Side-chain changes in an antibody Fv modelled against L-rhamnose mutarotase

A loop isoleucine, approached by both antibody chains, was the most distinctive residue of the site on L-rhamnose mutarotase from Clostridia. Everything said here about structures and binding was derived from computational prediction, and none of it was measured.

Target sequence: MERVAFRLKLRPGKKEEYKKMHDEIWPEMLAVLAEAKISNYTIWCSGDDLFGYYEVPDRNHSNRVLASSPVIARWNEVMANIYYPDIDPETGTVREMELMFKYNLTE

Starting Fv: VH: QVQLVESGGGVVKPGGSLRVSCVVSGFKVDDFGMHWVRQAPGKGLEWVSSIDQFEGITNYAESVKGRFTISRDNAKNSLYLQMNSLRAEDTAVYYCAREGDTIFYPGLLLPWGQGTLVTVSS VL: QAVVTQPPSVSGAPGQRVIISCTGSGSNFLASNYVHWYQQLPGTAPKLLIYGNDNRLSGVPDRFSGSKSGTSASLAITGLQAEDEADYYCQSLDSNGNLVFGGGTKLTVL

Predicted starting complex, target first:
Amino acid sequence: MERVAFRLKLRPGKKEEYKKMHDEIWPEMLAVLAEAKISNYTIWCSGDDLFGYYEVPDRNHSNRVLASSPVIARWNEVMANIYYPDIDPETGTVREMELMFKYNLTE
Amino acid sequence: QVQLVESGGGVVKPGGSLRVSCVVSGFKVDDFGMHWVRQAPGKGLEWVSSIDQFEGITNYAESVKGRFTISRDNAKNSLYLQMNSLRAEDTAVYYCAREGDTIFYPGLLLPWGQGTLVTVSS
Amino acid sequence: QAVVTQPPSVSGAPGQRVIISCTGSGSNFLASNYVHWYQQLPGTAPKLLIYGNDNRLSGVPDRFSGSKSGTSASLAITGLQAEDEADYYCQSLDSNGNLVFGGGTKLTVL
Repeated sequence: MERVAFRLKLRPGKKEEYKKMHDEIWPEMLAVLAEAKISNYTIWCSGDDLFGYYEVPDRNHSNRVLASSPVIARWNEVMANIYYPDIDPETGTVREMELMFKYNLTE
Repeated sequence: QVQLVESGGGVVKPGGSLRVSCVVSGFKVDDFGMHWVRQAPGKGLEWVSSIDQFEGITNYAESVKGRFTISRDNAKNSLYLQMNSLRAEDTAVYYCAREGDTIFYPGLLLPWGQGTLVTVSS
Repeated sequence: QAVVTQPPSVSGAPGQRVIISCTGSGSNFLASNYVHWYQQLPGTAPKLLIYGNDNRLSGVPDRFSGSKSGTSASLAITGLQAEDEADYYCQSLDSNGNLVFGGGTKLTVL
């Protein structure tokens, strides 16, 4: 089981809209998450910072599904006024976080 | 630190062949989409070729299709561009560039190498 | 086939505002795809400034901004400075998902 933790940014004043979009998430988005085999997906907010965590058996599979999905592309377009993945200027990627501790995790 | 270093540029006659290389460090060459972008002297940027991080699917600009082959060697952490049947218009600085995040912003190139000059003498 | 058009050159005096346009021709691919902007100083590789139409890369001065409407995108530079003199490229994807660059714009600071 691979574990992914990442950081995103809310646009100013958009926290409630972000929450609403996820509370009313498209059924098509849930289907994409299932196809990617994403589990235990949580997103947390502190100020304008968003912190995401999810688990996948195979990151190459999940990244392929997400990168090639028209549903994800449409979701990202709709969400562009609400948040953005503050791209790391050193790496060109979403800012990922290192796992520093785990307890009682299954393999 | 993330780094891309091109090499193998030089002078070649029309109809000749040349291979340029890009050695990467700070990441695995097969974890990201990789691209070649060229710039003729005094001209703009032109995308040349790409190889994706998944099945290694390749794409080519129409101007080089059938003549150029992109490939990678994961053990040497290197990207290659084999250029055959070279023409005067292929004279350019060839940049190696890595695709950044492909989920949110497809086609984003960061970082870039410094480039290697290929001159096709006429 | 897909062509992305930029003015060949623009100029401005220090402290002024300039706009560099980026327009797709013959297709709606700019309407459906993100536009990224690169700065290229003489003798160097391109450097990313703006990604996803309007997101400034961390470390880029806030006098650089991007926007997109339909098949047209713009890079605006306010408070123009001598070090802004460079070539600027917009970049997107064509209808086949391949990368396409604009022709580039030479910015001269007078």

Numbering is sequential along each chain. Binder residues are labelled VH or VL, and unlabelled residues belong to the target. The isoleucine, Ile87, lay in a loop running from Tyr84 to Arg95, which was contacted mainly by CDR-H3 and CDR-L2. CDR-H2 and part of CDR-H3 met a helical surface bearing Asn63, Arg64 and Ala67. Each candidate was made from the best design so far, termed the baseline, and compared with it.

Candidate 1. VH D101Y/F104M was combined with VL D54E. VH Asp101 had a backbone hydrogen bond with Gly92, VH Phe104 rested against Asn76, Tyr83, Pro85 and Val94, and VL Asp54 grazed Arg11. The changes left a predicted binder about as good as the baseline, which was kept. VH Tyr101 preserved the backbone bond and added Thr93 and Val94, while VH Met104 exchanged Pro85 and Val94 for Met79 and Ala80. VL Glu54 made no lasting contact. Gains and losses may have cancelled.

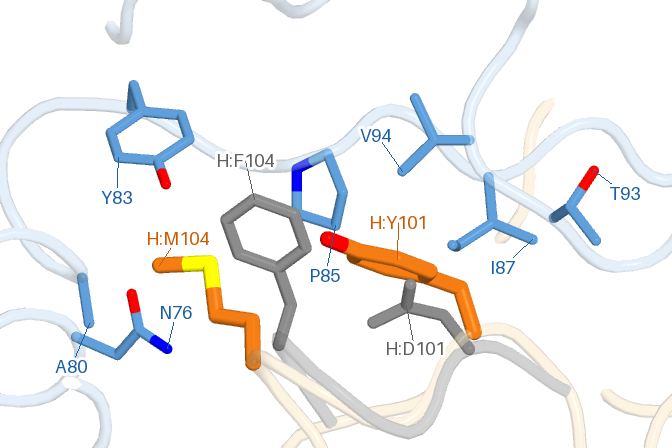
VH D101Y/F104M near target Asn76, Tyr83, Pro85, Thr93 and Val94, with old side chains gray, new ones orange and target residues blue. In every panel, a dashed line is a polar contact in that particular model; only those that persist from model to model count as bonds in the text.

Candidate 2. VH R98L/Y105F/P111R altered CDR-H3. VH Arg98 had hydrogen-bonded to the Thr91 backbone, VH Tyr105 lay against Pro85 and Ile87, and VH Pro111 brushed Thr91. In the model, the changes seemed to strongly disfavor complex formation, and the baseline stood. VH Leu98, which has no side-chain donor, lost its hold on the target, although VH Phe105 kept the tyrosine's contacts and VH Arg111 bonded to the Pro89 backbone. The bond from VL Asn55 to Arg11 also disappeared, suggesting a wider disturbance that could not be assigned to one change.

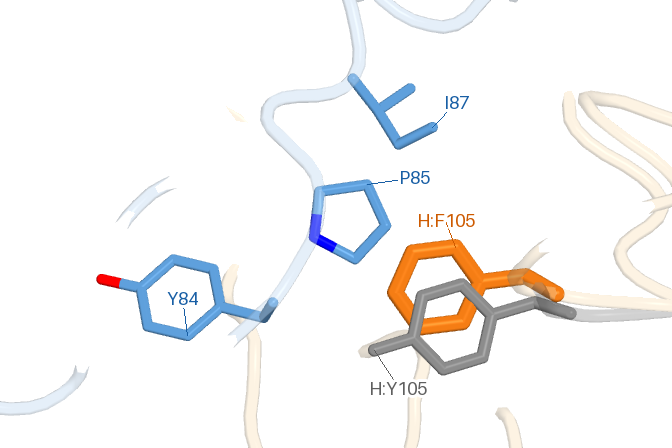
VH Y105F beside target Tyr84, Pro85 and Ile87.

Candidate 3. VH F104V replaced the ring that contacted Asn76, Tyr83, Pro85 and Val94. Given this change, binding was expected to diminish, and it was not adopted. VH Val104 only skimmed Asn76, Tyr83 and Pro85. The short, branched side chain apparently gave up the ring's packing without adequate compensation in this setting.

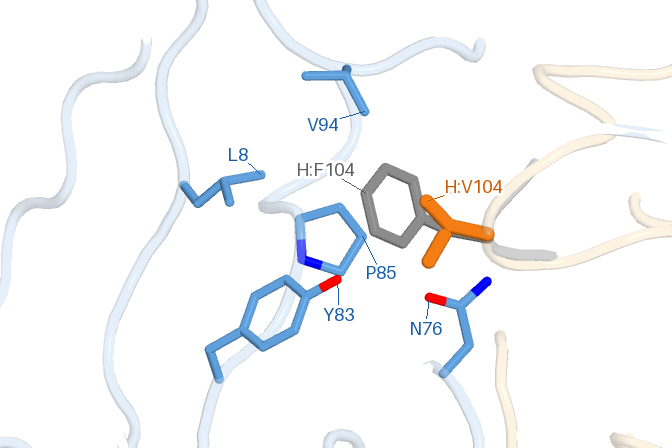
VH F104V with target Asn76, Tyr83, Pro85 and Val94.

Candidate 4. VL N96S changed a CDR-L3 residue that had no persistent target contact. Predicted engagement was comparable to that of the baseline, which was retained. VL Ser96 likewise stayed clear of the target, so the exchange of small polar residues probably went unfelt at the interface.

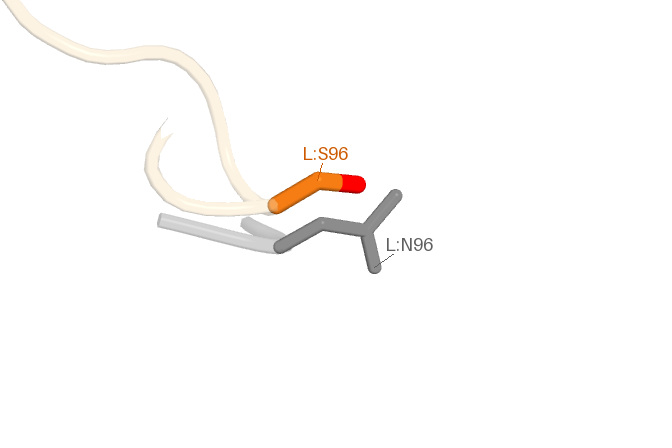
VL N96S, with no target residue near enough to be drawn.

Candidate 5. VH E55D/T102S was paired with VL Y51F. VH Glu55 had formed a salt bridge with Arg64, VH Thr102 grazed Ala67, and the framework residue VL Tyr51 both leaned on Ile87 and hydrogen-bonded to its backbone. The set gave a weaker predicted binder and was dropped. VH Asp55 kept the salt bridge and VH Ser102 the faint contact. VL Phe51 still met Ile87 but lacked the hydroxyl for the hydrogen bond, a plausible cause that was not tested alone.

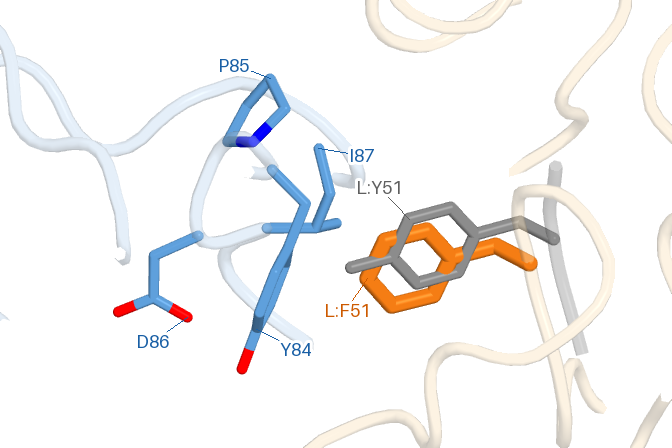
VL Y51F beside target Tyr84, Pro85, Asp86 and Ile87.

Candidate 6. VH T102I replaced the threonine at the margin of Ala67. The change seemed to favor complex formation in the model, and this candidate became the baseline. VH Ile102 settled against Ala67. Isoleucine retains the branching of threonine but is longer and nonpolar, which probably let it cover the alanine methyl group more fully.

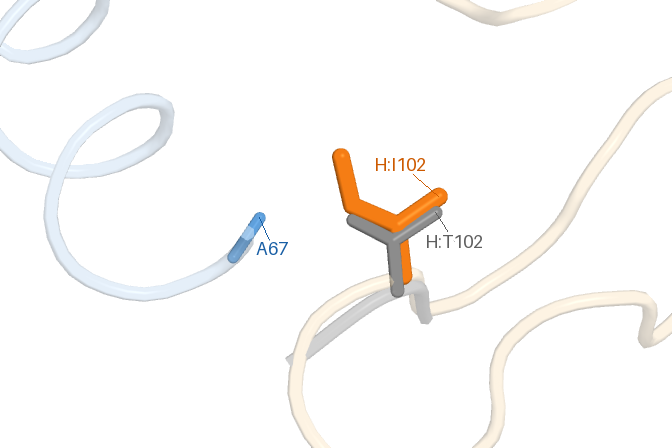
VH T102I next to target Ala67.

Candidate 7. VH F32V/D101W was combined with VL S58I. The original residues had contacted Thr93, the Gly92 backbone and Pro89, respectively. Reduced binding was predicted, so the baseline was unchanged. VH Trp101 kept the backbone bond and spread over Pro85, Ile87, Thr93 and Val94, and VL Ile58 remained on Pro89. However, VH Val32 no longer reached Thr93, and VH Phe104 lost Val94. The bulky indole may have displaced existing packing as it added its own.

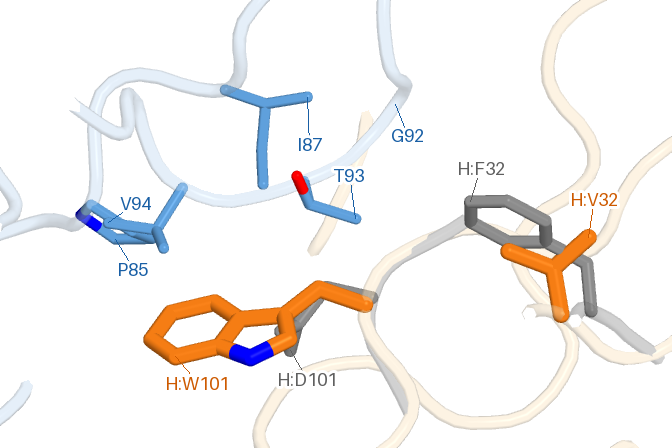
VH F32V/D101W among target Pro85, Ile87, Gly92, Thr93 and Val94.

Candidate 8. VH D101T/I102F/L108I altered the residues that bonded to Gly92, covered Ala67, and lightly brushed Ile87 and Gly92, respectively. Predicted engagement fell, and the changes were discarded. VH Thr101 kept its backbone bond and gained Ile87, VH Phe102 stayed on Ala67, and VH Ile108 only grazed Ile87. Nearby, VH Phe104 lost Asn76 and VH Tyr105 lost Ile87, suggesting that the new shapes unsettled the rest of CDR-H3.

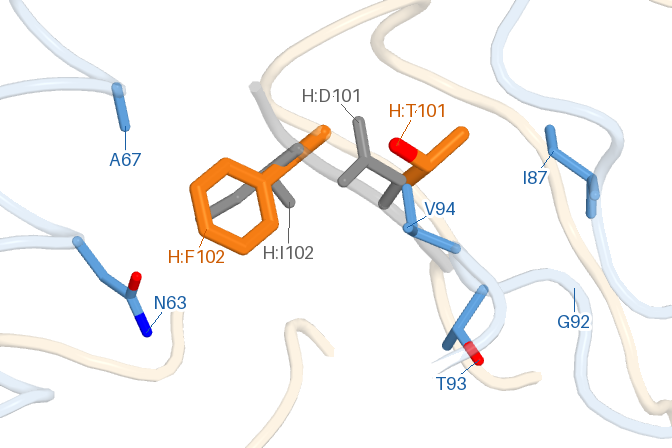
VH D101T/I102F near target Ala67, Ile87, Gly92 and Val94.

Candidate 9. VH Y105D/L108I/L110F replaced the tyrosine on Pro85 and Ile87, the leucine skirting Ile87 and Gly92, and the leucine on Pro89 and Gly92. The result was a much weaker predicted binder, which was not pursued. VH Asp105 retained only Ile87, VH Ile108 lost contact, and VH Phe110 added Thr91. The backbone bond from VH Asp101 to Gly92 and the contact of VH Ile103 with Ala67 were also lost. A carboxylate probably suited the nonpolar Pro85 and Ile87 surface poorly, although the other changes may have contributed.

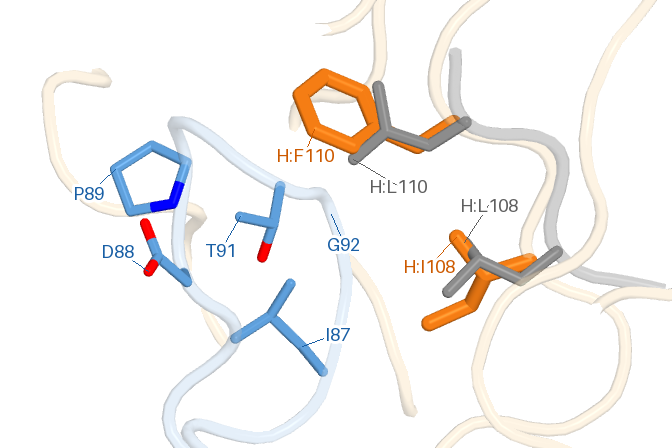
VH L108I/L110F beside target Ile87, Pro89, Thr91 and Gly92.

Candidate 10. VH Y105H exchanged the ring lying on Pro85 and Ile87. Complex formation seemed essentially unaffected in the model, and the baseline stood. VH His105 held Pro85 but released Ile87, while VH Asp101 gained Ile87 and VH Leu108 closed on Gly92. A smaller ring appeared sufficient, perhaps because its neighbors compensated.

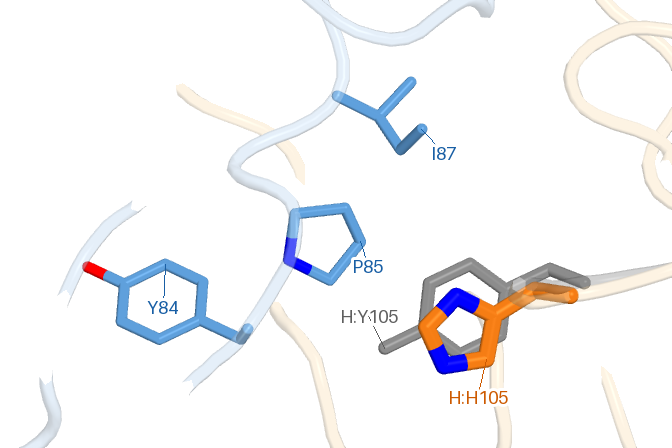
VH Y105H with target Tyr84, Pro85 and Ile87.

Candidate 11. VH D101N/I102A/L110A changed the residue bonded to the Gly92 backbone, the isoleucine on Ala67, and the leucine on Pro89 and Gly92. Binding was expected to be greatly diminished, and the set was rejected. The model could not place this Fv reliably, so no new contacts could be read. Trimming hydrophobic side chains at both the helix and the loop may have removed too much packing.

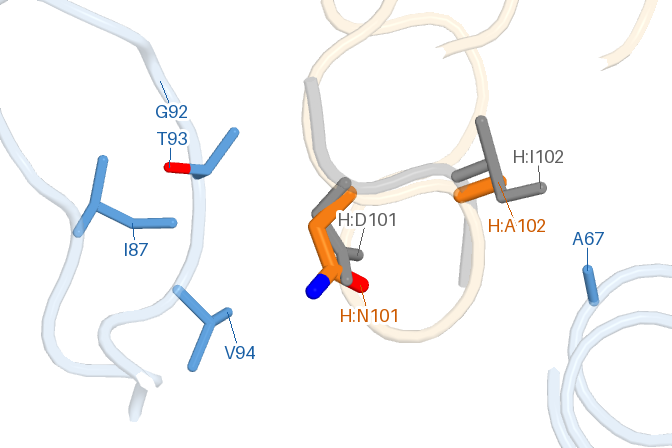
VH D101N/I102A with target Ala67, Ile87, Gly92, Thr93 and Val94.

Candidate 12. VH F32Y was joined by VL D54E/L57I. VH Phe32 had rested on Thr93, VL Asp54 had no stable partner in this baseline, and VL Leu57 lay across Ile87 and Pro89. Predicted engagement was about the same, and the baseline was kept. VH Tyr32 met Thr93 more loosely, VL Glu54 grazed Arg11 and Asn81, and VL Ile57 preserved the leucine's contacts. These conservative changes apparently left the main packing intact.

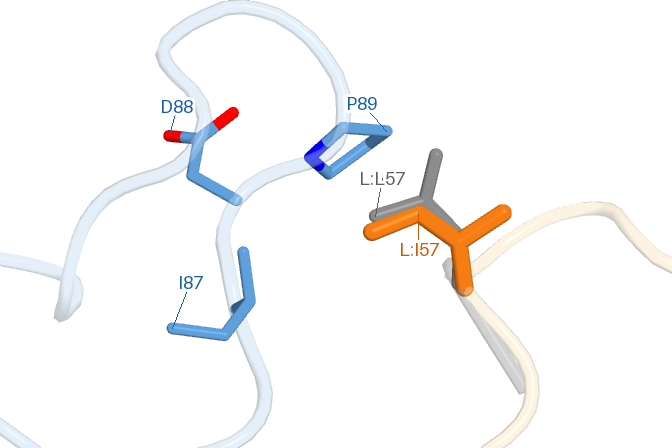
VL L57I beside target Ile87, Asp88 and Pro89.

Candidate 13. VH E55D was combined with VL D54Y/S58E. VH Glu55 had paired with Arg64, VL Asp54 lacked a regular contact, and VL Ser58 touched Pro89. The changes produced a stronger predicted binder and were all carried forward. VH Asp55 maintained the salt bridge, and VL Tyr54 hydrogen-bonded to Asn81. VL Glu58 stayed on Pro89 and formed a salt bridge with Arg95, though it also approached the similarly charged Asp86. The new polar interactions plausibly outweighed that repulsion, but their shares were not separated.

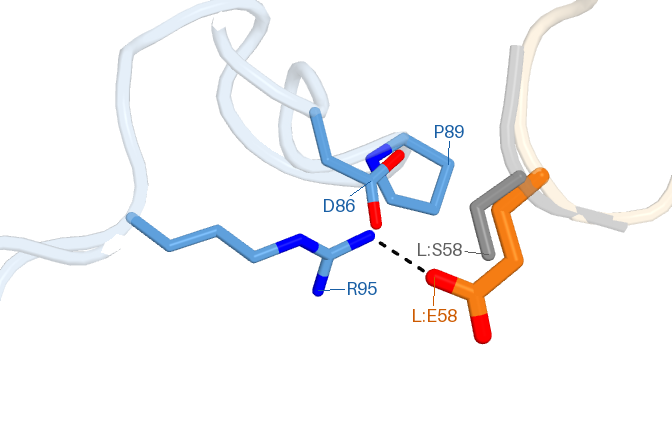
VL S58E among target Asp86, Pro89 and Arg95.

Candidate 14. VH F104S was paired with VL S32G/Y54N. VH Phe104 had contacted Asn76, Tyr83, Pro85 and Val94, VL Ser32 lay off the interface, and VL Tyr54 bonded to Asn81. The set seemed to favor complex formation in the model and became the baseline. VH Ser104 kept only Pro85, VL Gly32 remained out of contact, and VL Asn54 merely brushed Arg11. VH Asp101 lost its Gly92 bond but gained Val94, VH Ile103 reached Asn63, and VH Tyr105 hydrogen-bonded to the Pro85 backbone. CDR-H3 may have resettled in a way that valine at VH position 104 had not allowed, although the serine was not tested alone and the contacts did not fully explain the gain.

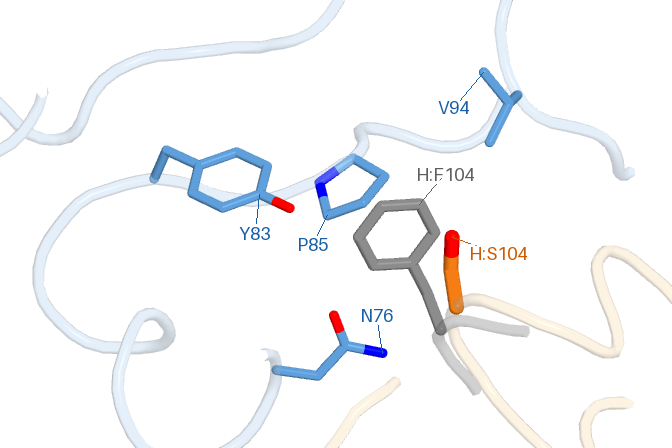
VH F104S with target Asn76, Tyr83, Pro85 and Val94.

Candidate 15. VH D55M/D101Q was combined with VL Y51N. The outgoing residues had supplied the Arg64 salt bridge, a contact with Val94, and the packing and hydrogen bond at Ile87, respectively. Sharply reduced binding was predicted, and the baseline was retained. No dependable arrangement of the complex emerged. Removing the charge opposite Arg64 together with the ring at Ile87 probably weakened separate anchors at once.

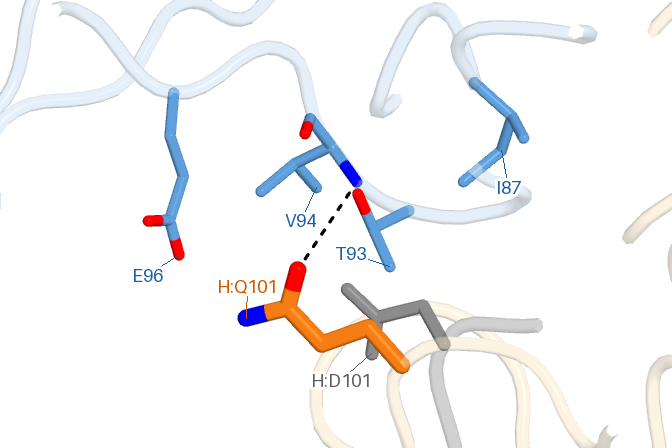
VH D101Q near target Ile87, Thr93, Val94 and Glu96.

Candidate 16. VL N55R replaced an asparagine that hydrogen-bonded to Arg11 and lay against Tyr84. Predicted engagement dropped steeply, and the change was not kept. VL Arg55 retained Tyr84 and added a hydrogen bond to it, but lost the bond to Arg11 and brought a positive charge close to that residue. Repulsion between the arginines was the likely cause.

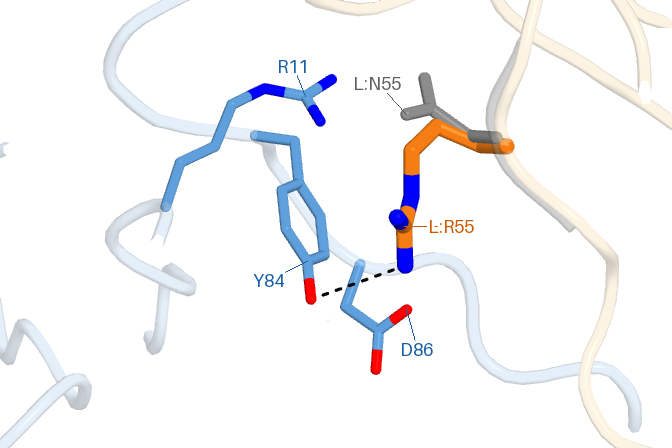
VL N55R among target Arg11, Tyr84 and Asp86.

Candidate 14 was the best design overall, carrying VH E55D/T102I/F104S and VL S32G/D54N/S58E relative to the start. Its interface was modelled with confidence, and its predicted binding was far better than that of the starting Fv.

Final Fv: VH: QVQLVESGGGVVKPGGSLRVSCVVSGFKVDDFGMHWVRQAPGKGLEWVSSIDQFDGITNYAESVKGRFTISRDNAKNSLYLQMNSLRAEDTAVYYCAREGDIISYPGLLLPWGQGTLVTVSS VL: QAVVTQPPSVSGAPGQRVIISCTGSGSNFLAGNYVHWYQQLPGTAPKLLIYGNNNRLEGVPDRFSGSKSGTSASLAITGLQAEDEADYYCQSLDSNGNLVFGGGTKLTVL

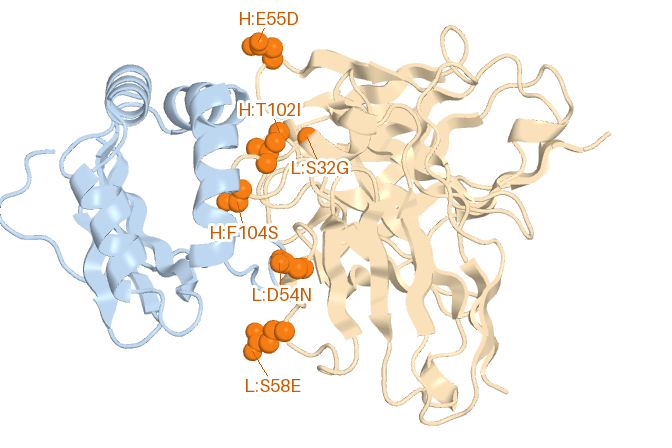
The whole final complex, with the target pale blue, the binder pale orange and side chains that differ from the start as orange spheres.

On the helical surface, the predictions favored hydrophobic cover by VH Phe54, VH Ile102 and VH Ile103, with isoleucine opposite Ala67 the clearest single gain. Along the loop, they favored a ring at VH position 105 against Pro85, aliphatic residues at VL position 57 and VH position 110, and VH Phe32 or a similar ring near Thr93. The better designs also retained VL Tyr51 and VH Arg98 as hydrogen-bond partners for the backbone of Ile87 and Thr91, though neither was tested alone. Among the target's arginines, the predictions favored acidic partners for Arg64 and Arg95, at VH position 55 and VL position 58, and a neutral polar partner for Arg11 at VL position 55.

The predictions argued most clearly against a positive charge beside Arg11 and against valine in place of VH Phe104, although serine there was accepted alongside other changes. With less certainty, they disfavored an acid at VH position 105, added bulk that displaced neighboring CDR-H3 contacts, and the removal of several anchoring side chains together.